Side-chain changes in a minibinder designed against a putative amidase domain-containing protein

The target was a putative amidase domain-containing protein from Bacillota, possibly a single domain of it.

Target sequence: MGAYDREKVVYYADKWWNSYNPRFRHFEDDCTNYVSQCLFAGGAPMTYAANRSGWWYKGNGSKSDSWSFSWTVAHNLRWFLEVNKRGLTATVVSSAGQLTIGDVICYDFDGDGKWQHNTIVTAIDSSGMPLVNAHSINSKKRYWSYQDSSAWTPNIQYKFFHISDSFKF

Starting minibinder sequence: QKMTIEELRKKVAEKMFEKIQENPEWQDAAGVLFGLPDESGNYALDFDTSDELYEALLQFNREDLEYVLEMV

Predicted structure:
């Protein structure tokens, strides 16, 4: 069993929020890849599975790298975090105020069941609310609700994942 | 004592289908989490019967089926 190091998560997130770690491929739509790297920096173990399922990345930034869908696709990570039982596990909580640094928020901007974005919590403000880092529109210490985003709609759904403090390998 | 791989596959397919019937969002979870393609090879899937799930699971070895069974 390994411990989740939330301070390492924040350090990694703040180092790379506006740049790309060359040990990984980067993408135009990079939000999930960035969050996955942050979780991994905190000690979250990979889960290898067939058909690009699970949560894993193989390689060192070259064209030969490979990865699971959940490592790079927002919709896939959202479902992986909800249902996975080994390694990187999380608990769904009902409000943003229940989150702490190193936790993950997933966004369905249109409310249609297609999850489009993920963020990593890197600070808690004076009101107890999470501030997040993200890629794609690269953001540091942004207010969690994304109400200032052009993608935001009144039908938005959020999913709040409190990442486990320790992991079973 | 052990289930045959065919019995295990059938059990997994039936339990996945039960999950989908209880919560239709599980169509997405099944496709996404377990790498199950639709007829077109897309993971955003509509499984209308447990037989369709059984067919999709034919490619799975015992270890993969046991992993899926743990989640359903």
């Amino acid at each position: 069993m390994g411990a989740y190091d939330r301070e390492k998560v924040v350090y990694y997130a703040d180092k790379w929020w506006n740049s790309y770690n060359p040990r990984f491929r980067h993408f135009e739509d990079d939000c999930t890849n960035y969050v996955s790297q942050c979780l991994f920096a905190g000690g979250a173990p990979m889960t290898y599975a067939a058909n690009r399922s699970g949560w894993w990345y193989k390689g060192n930034g070259s064209k030969s790298d490979s990865w699971s869908f959940s490592w790079t696709v927002a919709h896939n990570l959202r479902w992986f975090l909800e249902v996975n039982k080994r390694g990187l596990t999380a608990t769904v909580v009902s409000s943003a105020g229940q989150l702490t640094i190193g936790d993950v928020i997933c966004y369905d901007f249109d409310g249609d069941g297609k999850w489009q974005h993920n963020t990593i919590v890197t600070a808690i403000d004076s009101s107890g609310m999470p501030l997040v880092n993200a890629h794609s529109i690269n953001s540091k210490k942004r207010y969690w609700s994304y109400q200032d985003s052009s993608a935001w709609t009144p039908n938005i759904q959020y999913k709040f994942f409190h990442i486990s403090d320790s992991f079973k390998f | 004592q052990k289930m045959t791989i065919e019995e295990l596959r059938k059990k997994v397919a039936e339990k996945m289908f039960e999950k989908i019937q209880e919560n239709p969002e599980w169509q997405d979870a099944a496709g996404v989490l377990f790498g199950l393609p639709d007829e077109s090879g897309n993971y955003a899937l509509d499984f209308d019967t447990s037989d369709e799930l059984y067919e999709a699971l034919l490619q799975f070895n015992r270890e993969d089926l046991e992993y899926v069974l743990e989640m359903v």

All structures and binding outcomes reported here were computed, and none was measured.

(1) The change D28N lowered predicted affinity relative to the starting design, which served as the baseline. Asp28, in the binder's second helix, had rested against the target's His75, whereas the variant could not be placed reliably on the target. Asparagine is similar in size but neutral, so the negative charge may have mattered beside this histidine.

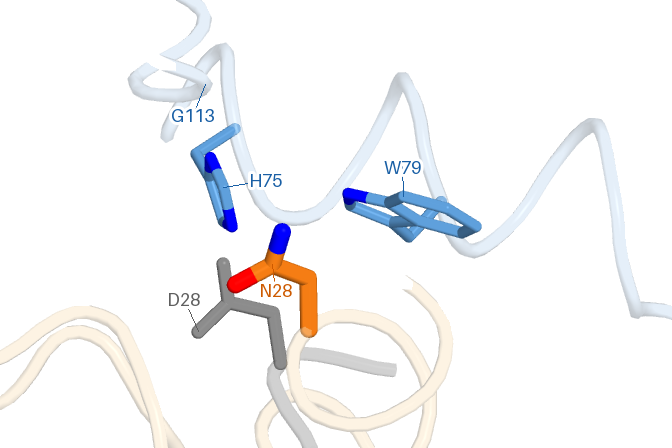
D28N near the target's His75, Trp79 and Gly113, with the old side chain gray, the new one orange and target residues blue. In every panel, a dashed line is a polar contact in that particular model; the discussion ignores those that don't recur across predictions.

(2) With Y67D+E70D, both in the binder's fourth helix, the modelled interaction got weaker. Tyr67 had only grazed the target's Thr47, Phe80, Asn84 and Arg86, while Glu70 had formed a salt bridge with Arg86. The variant had no dependable binding position, and the loss could not be assigned to either change.

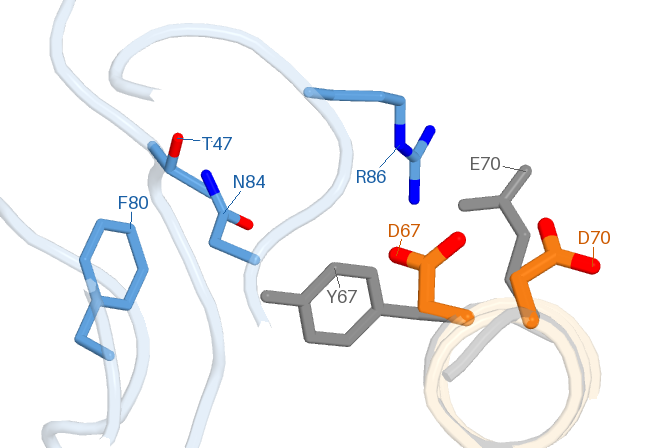
Y67D+E70D laid onto the baseline pose, beside the target's Thr47, Phe80, Asn84 and Arg86.

(3) Y67S left predicted affinity about the same. The small serine kept none of the tyrosine's light contacts in any consistent way, suggesting that the ring contributed little in this baseline. The change was not kept.

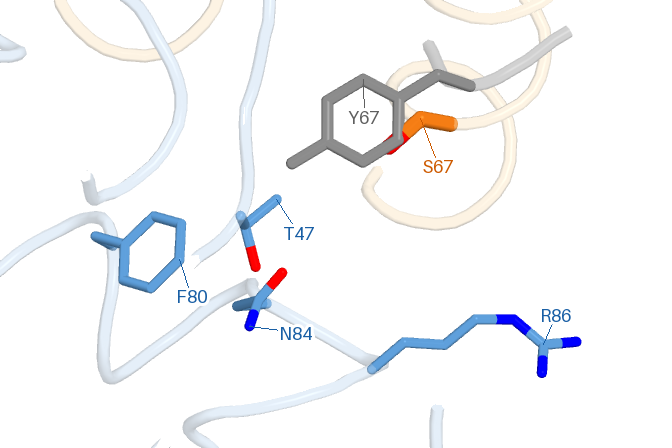
Y67S with the target's Thr47, Phe80, Asn84 and Arg86.

(4) F60Q likewise made little difference to modelled binding and was not retained. Both residues at this binder loop position merely brushed the target's Asn51. Elsewhere, the binder's Glu25 gained a salt bridge to target Arg78, its Trp26 met Trp79, and its Asp64 hydrogen-bonded to Asn51, all without a net predicted benefit.

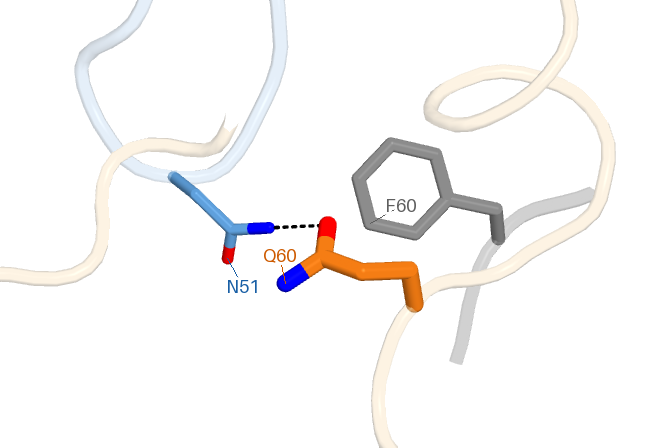
F60Q next to the target's Asn51.

(5) E25N was predicted to weaken binding. Glu25, in the binder's second helix, had lain against the target's Trp79, and the variant's placement became uncertain. Asparagine is both shorter and uncharged, so lost reach or lost charge could have been responsible.

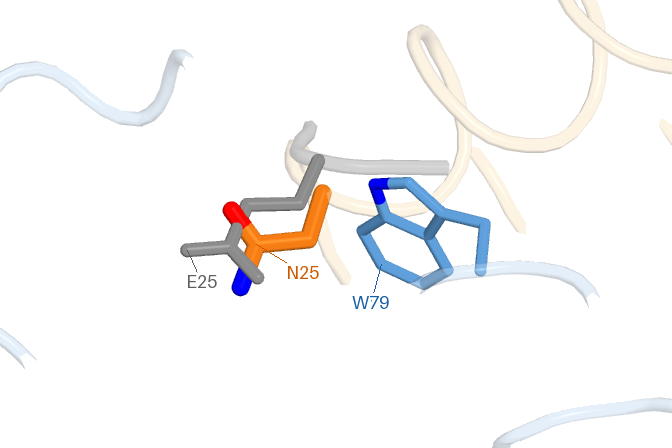
E25N laid onto the baseline pose, beside the target's Trp79.

(6) Predicted affinity was lower for E70D alone, which gave no reliable model of the complex. Aspartate keeps the charge but is one methylene shorter, and probably reached the target's Arg86 less easily than glutamate. This change could by itself have accounted for the outcome of variant 2.

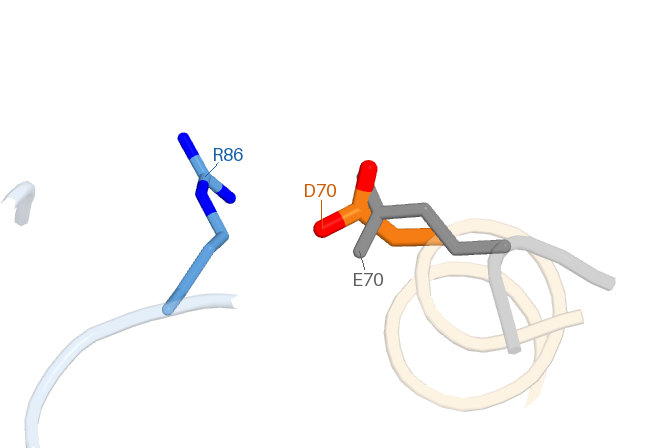
E70D beside the target's Arg86.

(7) With E25Q, the modelled interaction was essentially unchanged, and the baseline stood. Glutamine lay against the target's Trp79 just as glutamate had. Taken with E25N, this suggested that side-chain length mattered more than negative charge at this position.

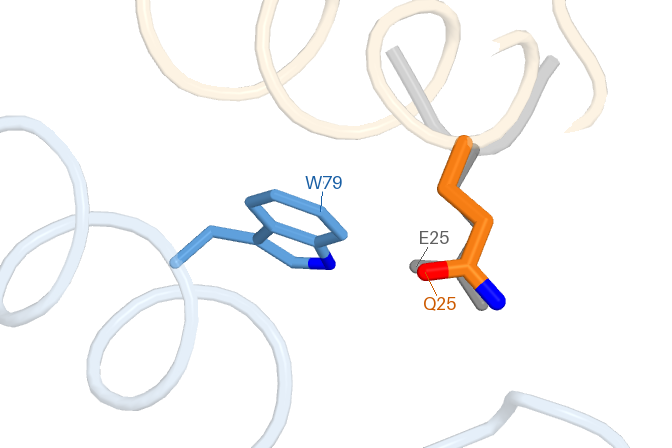
E25Q against the target's Trp79.

(8) P37S was predicted to strengthen binding greatly. Pro37, in a binder loop, had made no consistent contact with the target, whereas serine hydrogen-bonded to the target's Asn76. The binder's nearby Glu39 also gained a salt bridge with the target's Arg52. Serine supplies a hydroxyl and lifts proline's constraint on the backbone, which may have let the loop settle against the target. This variant became the baseline.

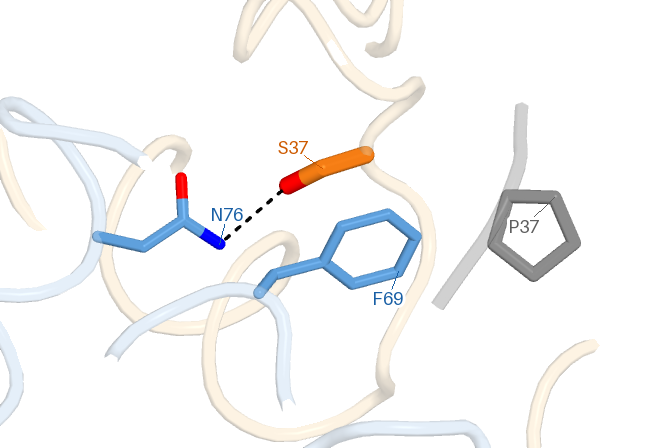
P37S with the target's Phe69 and Asn76, the old binder laid onto the new pose.

(9) E25K+E70L gave much lower predicted affinity than the new baseline. Lys25 only skimmed the target's Trp79, and the binder's Asp28 lost its contact with target His75. Leu70 gave up the packing and salt bridge with the target's Arg86, making a backbone hydrogen bond to Lys85 instead. Both changes removed acidic groups near target arginines, and either could have been costly.

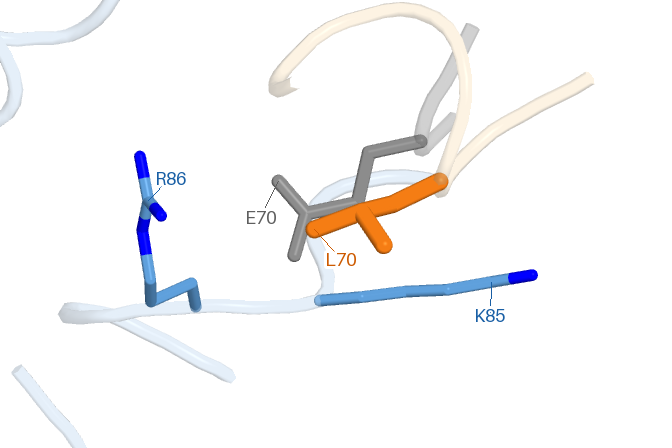
E70L beside the target's Lys85 and Arg86.

(10) A29V+F34L, both in the binder's second helix, had no appreciable effect on predicted affinity. Val29 kept alanine's contact with the target's Trp79 and also reached Val83. Leu34 made a backbone hydrogen bond to target Asn51, which phenylalanine had scarcely touched. The binder's Leu33 backbone and Asp64 also gained hydrogen bonds, to the target's Ser53 and Ala50 backbone respectively. The added contacts brought no modelled advantage, and neither change was kept.

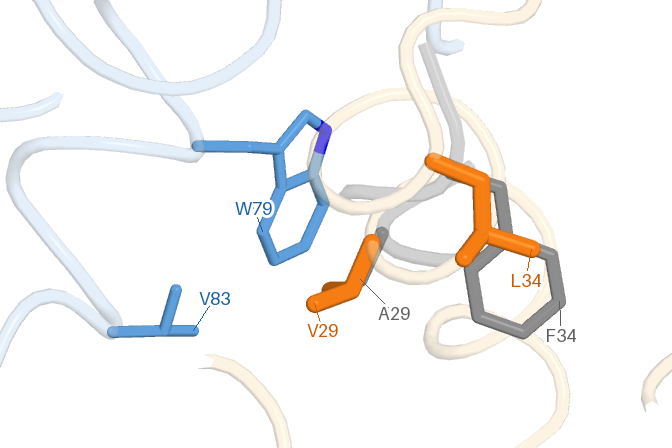
A29V+F34L with the target's Trp79 and Val83.

(11) The modelled interaction became much weaker with F60S+E70Q. In this baseline Phe60 sat against the target's Asn51, which serine hardly reached. Gln70 had glutamate's length but could not form the salt bridge, and only brushed the target's Lys85 and Arg86. A backbone hydrogen bond from binder Leu33 to target Ser53 did not compensate. The lost charge was a plausible cause, although the lost ring may have contributed.

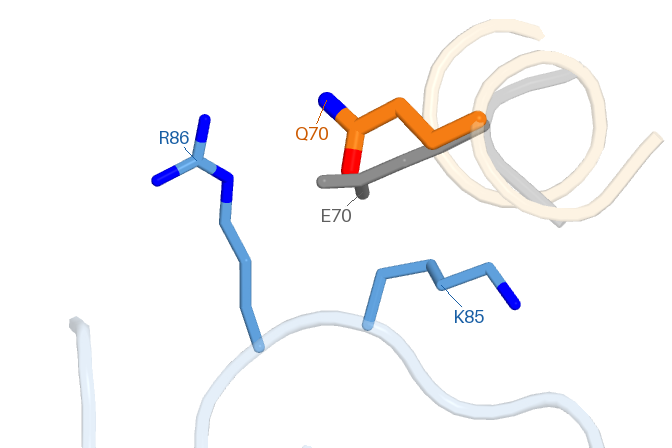
E70Q near the target's Lys85 and Arg86.

(12) Y43N was predicted to weaken binding sharply. The binder's loop residue Tyr43 had leaned on the target's His75, while asparagine found no lasting partner. The Ser37 hydrogen bond to target Asn76 and the Glu39 salt bridge to target Arg52 both disappeared. Binder Asp28 traded packing against Trp79 for a hydrogen bond to it, and Leu33 gained the backbone bond to Ser53. These wider effects suggested that the tyrosine helped to position the loop.

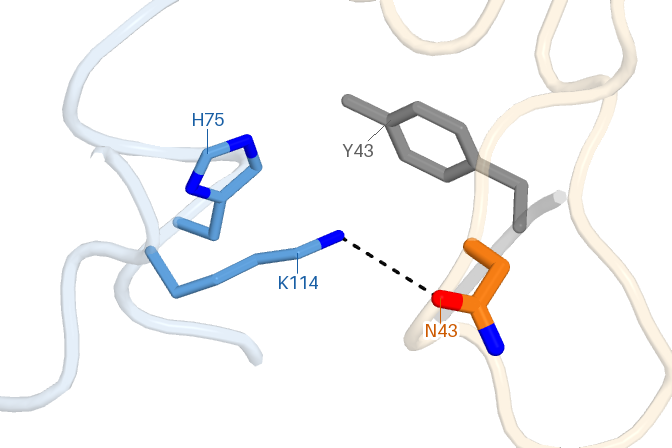
Y43N with the target's His75 and Lys114.

(13) Predicted affinity fell with D38E+E39Y. At binder position 38, either acid made only glancing contact with the target's Phe69 and Val73. Tyr39 lay against Val73 but gave up the salt bridge to the target's Arg52. That exchange seemed the likelier cause, though the changes were not tested separately.

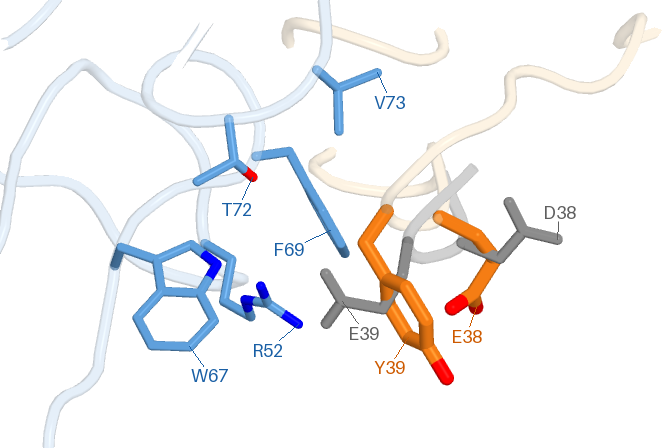
D38E+E39Y among the target's Arg52, Trp67, Phe69, Thr72 and Val73.

(14) S37A+M71K made the modelled interaction far weaker, and the binder adopted a different pose. Ala37, lacking a hydroxyl, lost the hydrogen bond to the target's Asn76 and only grazed Trp79. Met71, in the binder's fourth helix, had nestled against the target's Val83, Asn84 and Lys85, whereas lysine ended up faintly touching Asn51. A positive charge may have been poorly suited to the surface around Lys85 and Arg86, but either change could have displaced the binder.

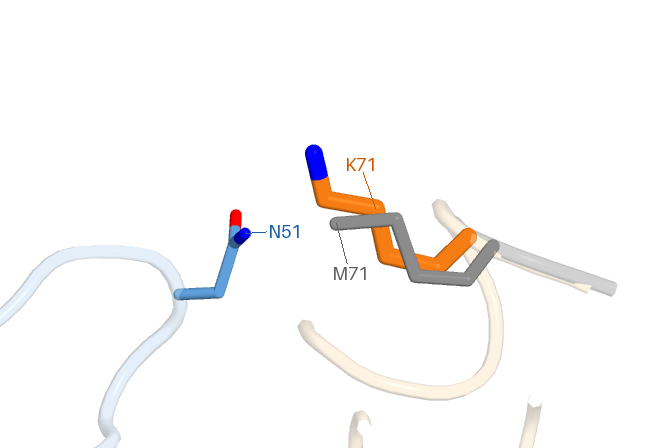
M71K near the target's Asn51, the old binder laid onto the new pose.

(15) Y43P lowered predicted affinity by a large margin. Proline did not maintain the contact with the target's His75, and the binder's Ser37 and Glu39 again lost their bonds to Asn76 and Arg52. That two quite different replacements caused the same losses supported a role for the tyrosine in holding the loop.

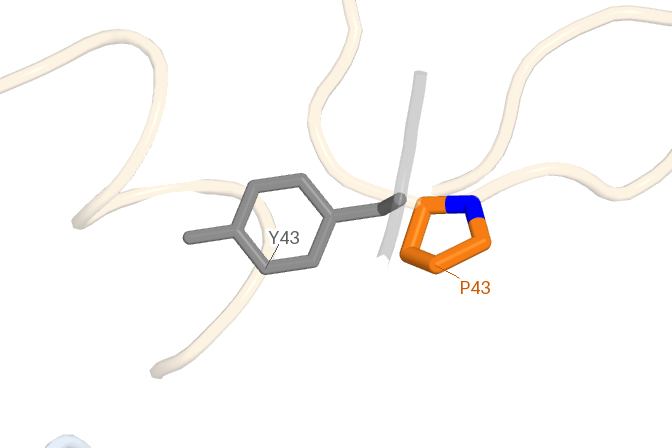
Y43P, with the old binder laid onto the new pose and no target residue close enough to be drawn.

(16) E25F was predicted to weaken binding severely. Glutamate had lain along the target's Trp79, but the phenylalanine variant had no trustworthy placement. Although aromatic rings can stack on tryptophan, this one may have been too bulky or too nonpolar for a spot bordered by the target's Arg78.

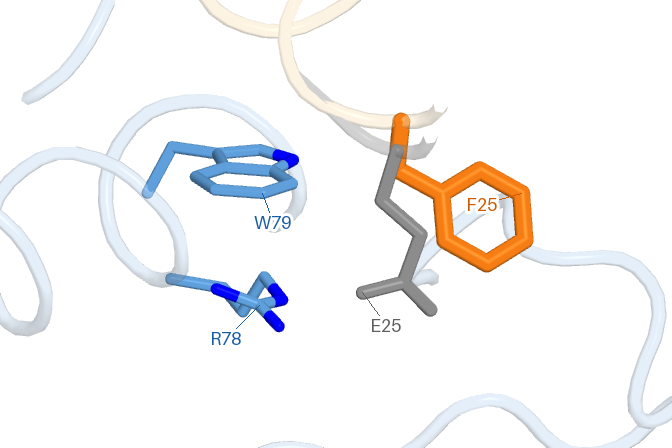
E25F beside the target's Arg78 and Trp79.

(17) Predicted affinity was higher with F17L+Y67W. Position 17, in the binder's first helix, had no regular target contact before or after. In this baseline, Tyr67 rested on the target's Thr47 and Ala49. Tryptophan kept those contacts, extended to Gly54 and Phe80, and hydrogen-bonded to Asn84. The binder's Phe60 and Asp64 also settled against target Ala50 and Ala49 respectively, and the Leu33 backbone bonded to Ser53. The larger indole, with its NH donor, probably filled this site better, although an indirect effect of F17L could not be excluded. Both changes were kept.

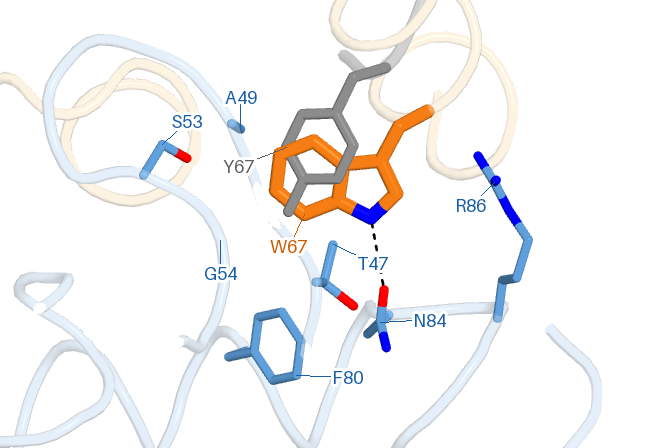
Y67W among the target's Thr47, Ala49, Ser53, Gly54, Phe80, Asn84 and Arg86.

The best design overall was variant 17, carrying F17L+P37S+Y67W. Its interface was modelled with confidence, and its predicted affinity was far higher than that of the starting design.

Final minibinder sequence: QKMTIEELRKKVAEKMLEKIQENPEWQDAAGVLFGLSDESGNYALDFDTSDELYEALLQFNREDLEWVLEMV

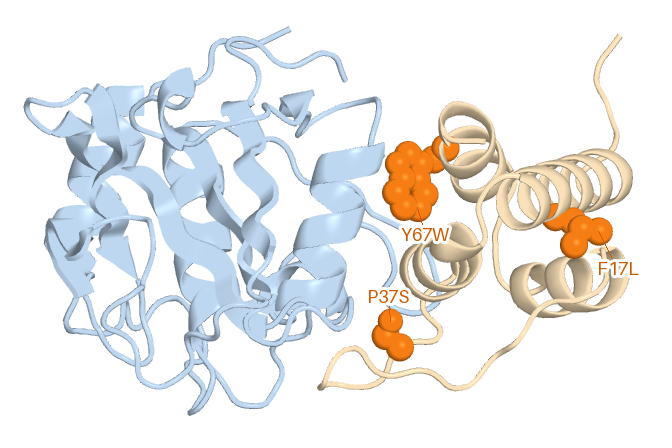
The final complex, with the target pale blue, the binder pale orange and the side chains that differ from the start as orange spheres.

For this target, the predictions favored a binder helix covering His75, Asn76, Trp79 and Val83. Binder Trp26, Ala29, Val32 and Leu33 supplied nonpolar contact, and Asp28 hydrogen-bonded to His75 and Trp79. Position 25 suited a long polar side chain, either glutamate or glutamine.

In the following binder loop, the models favored serine at 37 for the target's Asn76, glutamate at 39 for its Arg52, and tyrosine at 43, apparently to support both bonds. In the fourth helix, they favored glutamate at 70, with the length and charge to pair with target Arg86, and methionine at 71 against Val83 and Asn84. Tryptophan at 67 appeared to suit the site between the target's Thr47, Phe80 and Asn84. The evidence for positions 39, 67 and 71 came largely from paired changes.

The predictions argued against proline at binder position 37, asparagine or proline at 43, asparagine at 28, and a short or aromatic residue at 25. Every variant that replaced Glu70 or Glu39 also had lower predicted affinity. Additional contacts did not by themselves ensure stronger modelled binding, and were best not gained at the expense of the salt bridges or the loop's hold on Asn76.